The binder covers a patch of its target, a bacterial AAA family ATPase, made of two kinds of surface. One side is formed by helices and presents greasy and aromatic side chains among polar ones. The other is built from loops and strands, and is more polar and partly charged. The binder is a 65-residue minibinder of three helices, the second and third of which do most of the work.

The outcomes described here rest on how the interfaces scored in predicted structures, so both structures and outcomes are computed, not measured.

Target sequence: MQALDVRWKSYPIVTITGPRQSGKTTLARAHFPDLPYQTLENPDTRAFAQEDPKGFLNQHPEGAILDEIQNTPELLSYLQGIVDEDNRPGQYVLTGSHNFNLLQTVSQSLSGRTSLLTLLPLSLSETSQAAARTIDEHIHTGFYPRLHQANAPEPYVYYADYFQTYVQRDIRSQANIRDNAQFERFIRLCAGRVGQLLNITSLANDVGISRITAENWLTFLETSYLCYRLQPYHANLGKRLTKSPKLYFYDVGLASYLIGIKTADQIATHPLRGELFENLIISDFHKQFHNAGDVPQLYFYRDLQGTEIDCVFPSANSTHLIEIKSGQTISSDQYKALFKVPPLAQHAENKRYLVHTGEQTQHRSELTILNLQDASTLYS
Starting binder sequence: MFFEFYRETLKIYREHGRFDYQLFLVIFLRYFQEAKEKGISEEEQEEFFEYKYEFQFLFLRLNLR

The two are predicted to dock like this:
């Protein structure tokens, strides 16, 4: 990961965060094989670090990988002290799952000492077998690394276990949610609304919870890297543009599981196939930003005339406008909205793209039609 | 409490040079959970989310400039 190398050369500490099973430990150990490795999931190691933080860190005066650092967040202030005394780059790699205290503390020490990188599940370009899978197989399998390894479980089995361990055990516990069945119903109804304008009151009513509870639960899902809200583009000065975001999942495979899809064959005729394809593409743009080490800047566009563009992001001196259509046949109806959008940024031109499921990329004079592979590298 | 949330969000924006929505949500959840533990009313909880959306909207616009 080039973003990791760039930061390692400039910062004494690099922190890798992301959802469980995104491959953080594997990445850290593979990329830094010569660094000593300590996991704070080990109870004996954790006890040592908690009781004598200086002694624990002195075991590796040249640096180390400290895995699952959220289990011992008090180490972070001692690490800051060590790297302030010795300003050389490339000392510590920290990994950690979502944790309020960890992210707060890391953010507070980032002023030149710690670089934060987010590791999401695999991008399309990171899958070695992307060309071997159909679009529907990608939507069904998703992108968690375990599903792309030898002896991978069936996706339905994998996501059932992932849901019970990460979602129900870890996230529900952090959120102090007592009603397991109600939380599960909430998450499944979120997946049923994938790609749609979010009506939080309607969602809360369908679950049987208050609007405040639904807001809180959704925020926990977002901070846990399960779903995100795609915001409308706000560069227009008109305050009457839609303010409702669209709801998507970071991993389309999890979304497929949550709406009851058990096999890839079920996707071809599924009513949400178009929204699931949008989810696959927009979440891959999230991964492209994060893999470049950048903060994602992703939006959709909708104006008062009803013109809608599925995804918008700024890039260098341009604004990318991207329509996402799950059909293989290209027609002008699929992309004519791209030509109805005025310049969105004062000093950048609009660049128009159509992502489709066909095999051809076409570089037309006023529009680029992208196959899946070429869309997978659009930001980079 | 809203002042502290605003100040911390603004500090993060200044340090990163860009609004980081994920960090914003983490900071919000911490302040909201602390307030809930102190027993804030349902009306006060609604105010927290209204301020969250106001700050979110403000900072997202700053990213586009």

In the starting model, helix 2 of the binder lay against the target's helices. Val26 and Leu29 sat among Phe100, Leu103, Thr219, Phe220 and Thr223 of the target, while binder Gln22 hydrogen-bonded to the backbone of target Glu222. Helix 3 ran from the target's helices to its loops: binder Phe49 packed against Ile212, Glu215 and Asn216, Tyr53 hydrogen-bonded to Glu215 and Arg229, and Phe57, Leu60 and Leu64 reached His234, Gln231, Tyr233, Ala235 and Tyr299. Each variant below changed the reference, meaning the best design so far.

## Variant 1: Phe32 to Tyr

The substitution of Phe32, on helix 2, with Tyr was predicted to be harmless, and the reference stayed as it was. Phe32 had packed against Asn216 of the target, and Tyr32 did the same. The two side chains are both aromatic and differ by one hydroxyl group, which probably explains why so little changed.

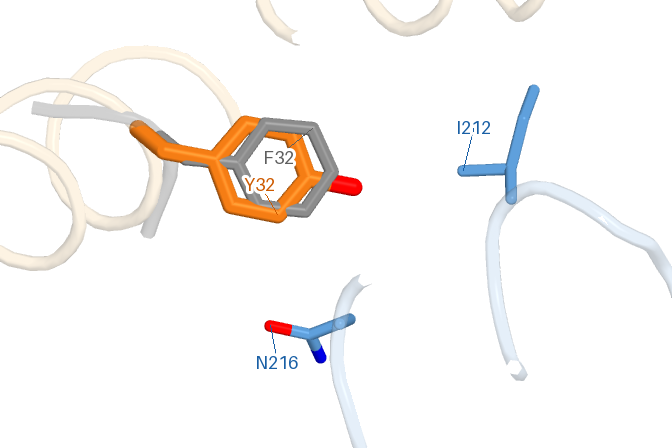
Close-up of Phe32 to Tyr near target residues Ile212 and Asn216, with the old side chain in gray, the new one in orange and the target's residues in blue. The close-ups each come from a single predicted structure, whose polar contacts are dashed; the discussion ignores those that don't recur across predictions.

## Variant 2: Arg30 to Gln

Arg30, also on helix 2, became Gln, and the variant ranked level with the reference, which was kept. Arg30 had rested against target Gln104. Gln30 kept that contact and added a hydrogen bond to the same residue, while binder Glu8 now packed against target Gln108. Losing the positive charge had no visible cost, perhaps because a polar side chain of either kind can suit a polar neighbor such as Gln104.

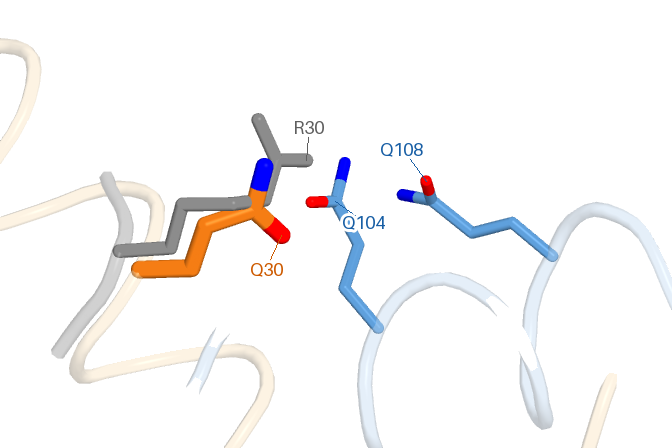
Close-up of Arg30 to Gln near target residues Gln104 and Gln108.

## Variant 3: Phe57 to Glu

On helix 3, Phe57 was replaced by Glu. This variant was more likely to bind, by the model, and it became the new reference, so Glu57 was carried forward. Phe57 had packed against target His234, a contact that Glu57 made only faintly. The listed contacts therefore do not account for the gain. One possible reason is charge, since the acidic side chain was placed in the neighborhood of the target's basic Lys243.

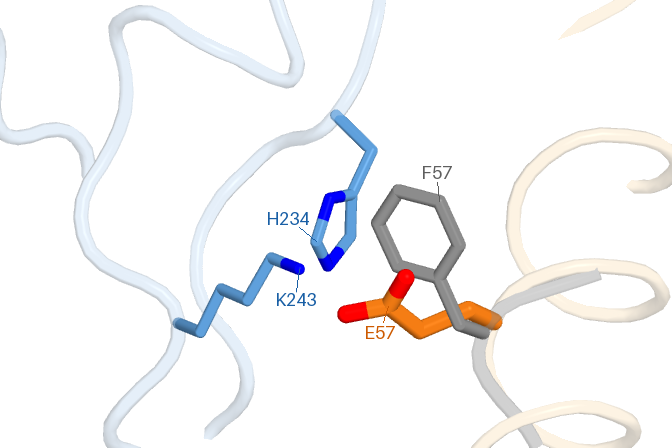
Close-up of Phe57 to Glu near target residues His234 and Lys243.

## Variant 4: Arg30 to Gln with Glu57 to Leu

Two substitutions were made together: Arg30 to Gln again, and the new Glu57 to Leu. The pair ranked lower than the reference and was dropped. In the reference, Arg30 packed against target Gln104 and hydrogen-bonded to Ser107; Gln30 kept only the packing. Leu57 touched His234 as lightly as Glu57 had. Elsewhere, binder Tyr53 lost its hydrogen bond to target Arg229, though Val26 gained packing against Phe100. Gln30 had been neutral alone in the earlier reference, so suspicion leans toward the loss of the acid at position 57, but the pair does not separate the two effects.

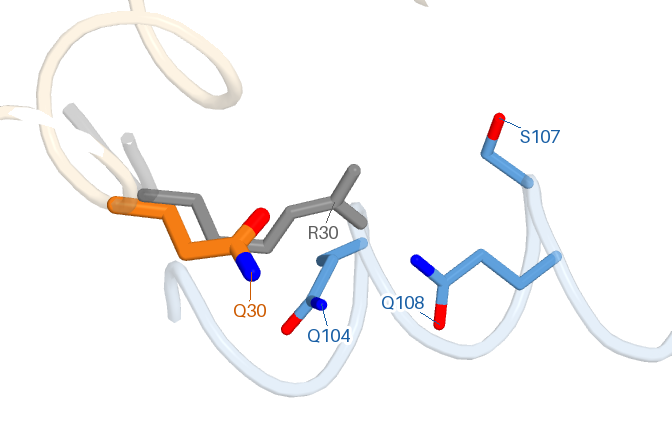
Close-up of Arg30 to Gln near target residues Gln104, Ser107 and Gln108.

## Variant 5: Leu29 to Lys

Leu29, in the middle of helix 2, was changed to Lys, a substitution computed to be unfavorable; the reference was retained. Leu29 had packed against Phe100, Thr219, Phe220 and Thr223 of the target. Lys29 lost Phe100, kept the other three and gained a hydrogen bond to Thr223. That bond evidently did not compensate, and the likely reason is that a charged side chain is a poor match for a site lined by two phenylalanines.

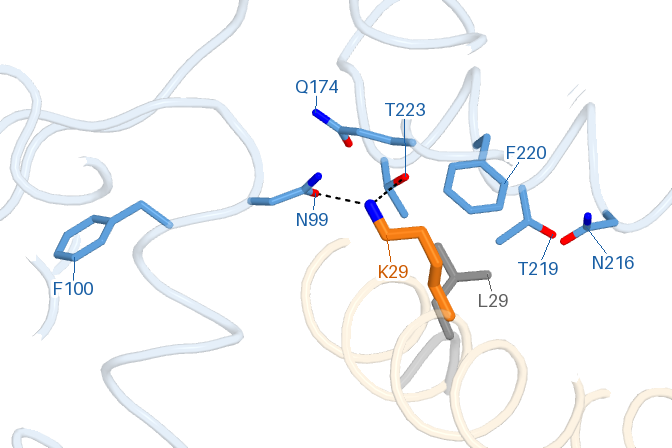
Close-up of Leu29 to Lys near target residues Asn99, Phe100, Gln174, Asn216, Thr219, Phe220 and Thr223.

## Variant 6: Glu42 to Ile with Arg61 to Ser

Here Glu42, near the start of helix 3, became Ile, and Arg61, further along the same helix, became Ser. Together they made no real difference to the ranking, and neither was adopted. Glu42 had only grazed target Ile212, and Ile42 made no lasting contact at all. Arg61 had packed against His234, whereas Ser61 packed against Leu237. Both positions probably lie at the margin of the interface, where little depends on the side chain.

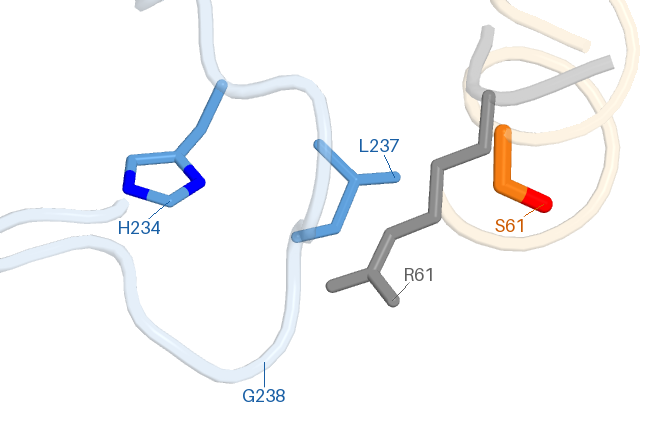
Close-up of Arg61 to Ser near target residues His234, Leu237 and Gly238.

## Variant 7: Glu42 to Val with Leu64 to Met

Glu42 was changed again, this time to Val, alongside Leu64 to Met near the end of helix 3. The pair was predicted to be neutral, leaving the reference in place. Val42 brushed Ile212 much as Glu42 had. Leu64 had packed against Tyr233 and Tyr299 of the target; Met64 kept both and added His234. Binder Val26 also gained packing against Phe100. Leu and Met are both flexible, nonpolar side chains, so an even result at position 64 is unsurprising.

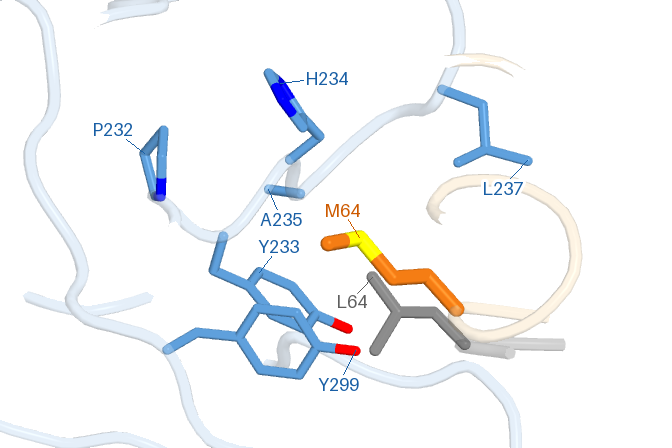
Close-up of Leu64 to Met near target residues Pro232, Tyr233, His234, Ala235, Leu237 and Tyr299.

## Variant 8: Leu60 to Ile with Arg65 to Gln

Leu60, on helix 3, became Ile, and the final residue, Arg65, became Gln. The pair was predicted to be helpful, and both substitutions passed into the new reference. Leu60 had packed against target Gln231 alone, while Ile60 also reached His234 and Tyr299. Residue 65 had no steady contact with the target before or after. Nearby, Glu57 formed a salt bridge with target Lys243, and binder Asn63 hydrogen-bonded to Gln297. The broader packing of Ile60 may have contributed, but the two substitutions were never tested apart.

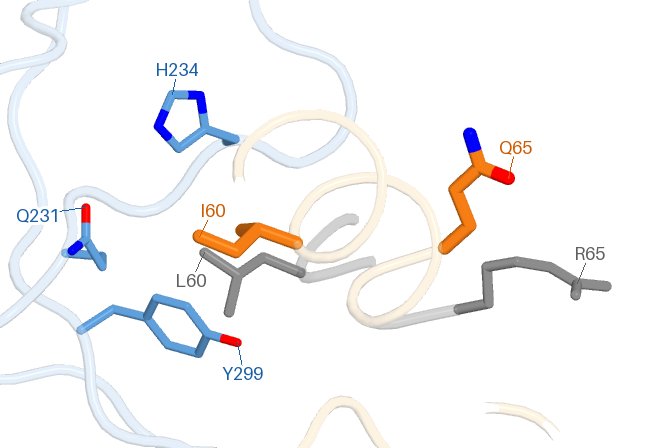
Close-up of Leu60 to Ile and Arg65 to Gln near target residues Gln231, His234 and Tyr299.

## Variant 9: Leu29 to Phe with Gln45 to Arg

Leu29 was exchanged for Phe, and Gln45, on helix 3, for Arg. By the model, this variant was less likely to bind than the reference, which stood. Phe29 packed against Asn216, Thr219 and Phe220 but gave up Phe100 and Thr223. Arg45 merely skimmed Ile212, which Gln45 had packed against. Glu57 also lost its packing on His234 and its salt bridge with Lys243. A bulkier ring may not fit where Leu29 sat, though Arg45 could share the blame.

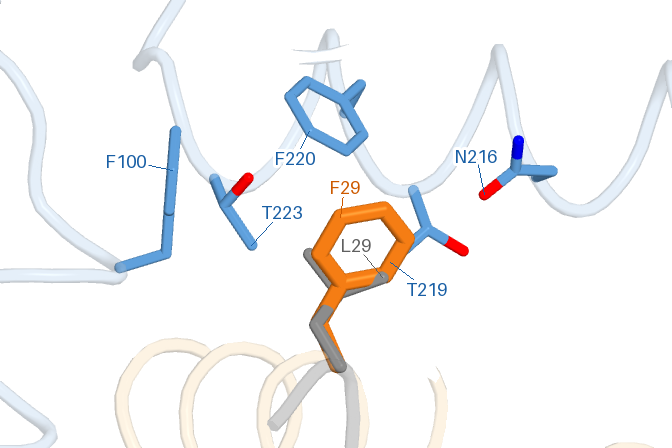
Close-up of Leu29 to Phe near target residues Phe100, Asn216, Thr219, Phe220 and Thr223.

## Variant 10: Val26 to Leu with Leu64 to Phe

Two nonpolar residues were enlarged: Val26 to Leu on helix 2, and Leu64 to Phe on helix 3. The result ranked lower, and the reference was kept. Leu26 added His98 and Phe100 to the Leu103 and Thr223 that Val26 had touched, and Phe64 added His234 to Tyr233, Ala235 and Tyr299. Against that, binder Gln56 lost its hydrogen bond to target Gln231, and Glu57 its packing on His234. More contact at the altered positions did not bring a better prediction; the extra bulk may have disturbed neighboring contacts.

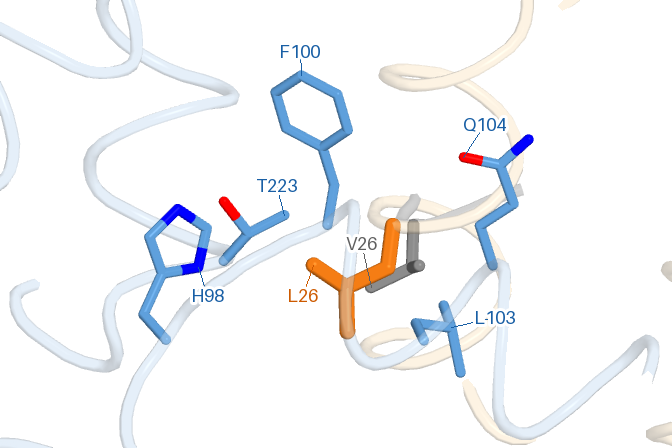
Close-up of Val26 to Leu near target residues His98, Phe100, Leu103, Gln104 and Thr223.

## Variant 11: Phe32 to Tyr

Phe32 to Tyr was tried again, now beside Glu57, Ile60 and Gln65. It was once more computed to be neutral, and the reference did not change. Tyr32 packed against target Asn216 just as Phe32 had. The salt bridge between Glu57 and Lys243 was absent from this model, yet the ranking held, so that one contact does not appear decisive by itself.

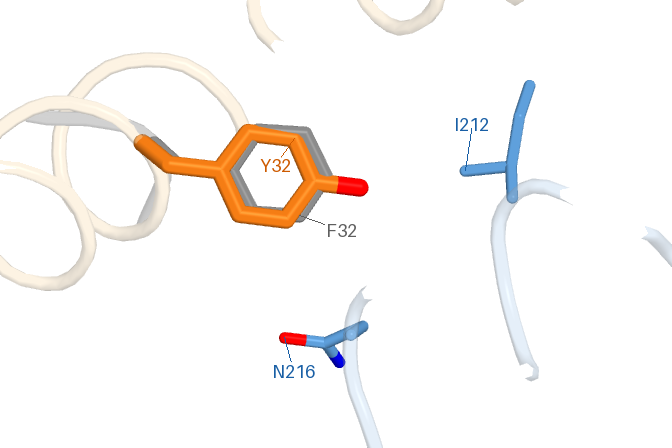
Close-up of Phe32 to Tyr, in the later reference, near target residues Ile212 and Asn216.

## Variant 12: Phe49 to Gln

Phe49, on helix 3, was replaced by Gln, and the variant ranked far lower than the reference, which was retained. Phe49 had packed against Glu215 and Asn216 of the target; Gln49 kept only Glu215. New contacts arose elsewhere, with binder Lys52 forming a salt bridge with Glu215 and Arg61 packing against His234, but they did not rescue the prediction. The likely loss is that of a large, nonpolar aromatic side chain, which Gln cannot replace.

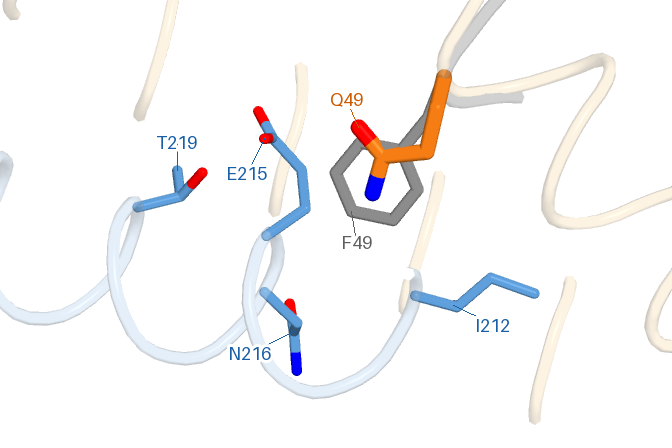
Close-up of Phe49 to Gln near target residues Ile212, Glu215, Asn216 and Thr219.

## Variant 13: Leu64 to Asn

Leu64 to Asn was predicted to be harmless, and the reference remained. Asn64 still packed against Tyr233, Ala235 and Tyr299, and it added hydrogen bonds to Tyr299 and to the backbone of His234, while Glu57 lost its packing on His234. The new polar contacts may have offset the loss of a greasy side chain.

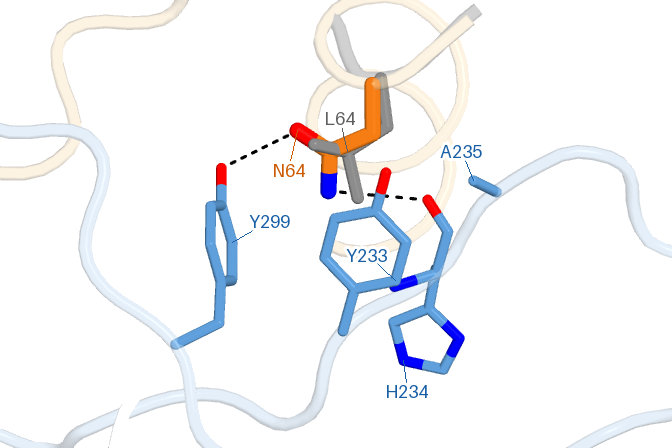
Close-up of Leu64 to Asn near target residues Tyr233, His234, Ala235 and Tyr299.

## Variant 14: Phe32 to Leu with Ile60 to Val

Phe32 became Leu and Ile60 became Val. The pair was predicted to be strongly harmful, so the reference was left unchanged. Leu32 hardly met Asn216, and Val60 lost Gln231 and kept only slight contact with His234 and Tyr299. Gln56 and Asn63 lost their hydrogen bonds to Gln231 and Gln297, and Glu57 its packing on His234, although binder Arg18 gained a hydrogen bond to Gln297. Both new side chains are smaller than the old, which fits the thinner packing, but the damage cannot be assigned to either one.

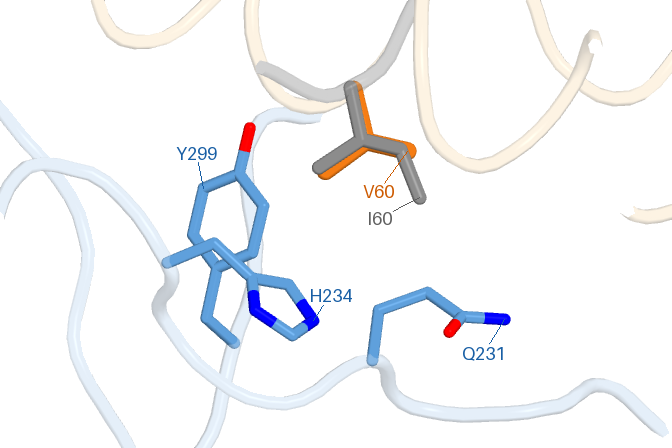
Close-up of Ile60 to Val near target residues Gln231, His234 and Tyr299.

## The best design

The best design overall was the reference set by Variant 8, which differs from the start by Glu57, Ile60 and Gln65. It was predicted to be more likely to bind than the starting design, with a confidently modelled interface.

Final binder sequence: MFFEFYRETLKIYREHGRFDYQLFLVIFLRYFQEAKEKGISEEEQEEFFEYKYEFQELFIRLNLQ

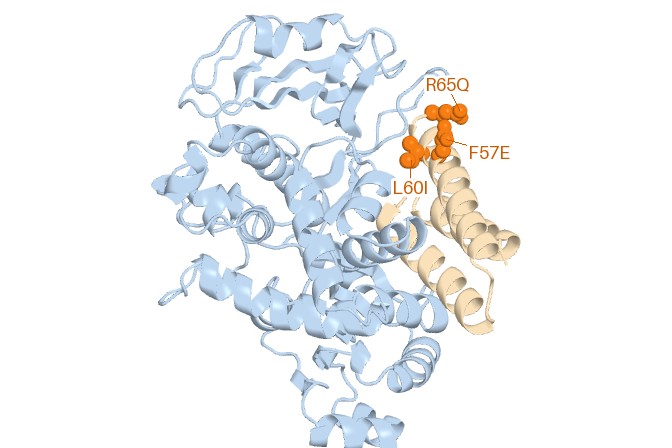
The whole final complex, with the target in pale blue, the binder in pale orange and the side chains that differ from the start shown as orange spheres.

## What this target wants from a binder

The predictions favored a nonpolar core facing the target's helices. Position 49 gave the clearest lesson: keep Phe there, and avoid a polar Gln. Position 29 favored Leu, with a charged Lys unfavorable and a larger Phe doubtful, since Phe was tried only alongside another change. Position 32 accepted Phe or Tyr; Leu appeared only in a poor pair, so an aromatic is the safer choice.

Facing the target's loops and strands, the predictions favored an acid at position 57, near Lys243, over Phe and probably over Leu. Ile at position 60 looked better than Leu or Val, though every comparison there included a second substitution. Position 64 was tolerant, accepting Leu, Met or Asn, while Phe fell in a pair that ranked lower. Positions 30, 42 and 61 seemed to matter less.

Tyr53, which hydrogen-bonded to Glu215 and Arg229, and Gln22, which held the backbone of Glu222, were never varied, so their importance is only inferred from their contacts. More broadly, added contact was a poor guide by itself: substitutions that gained neighbors or a hydrogen bond could still rank lower.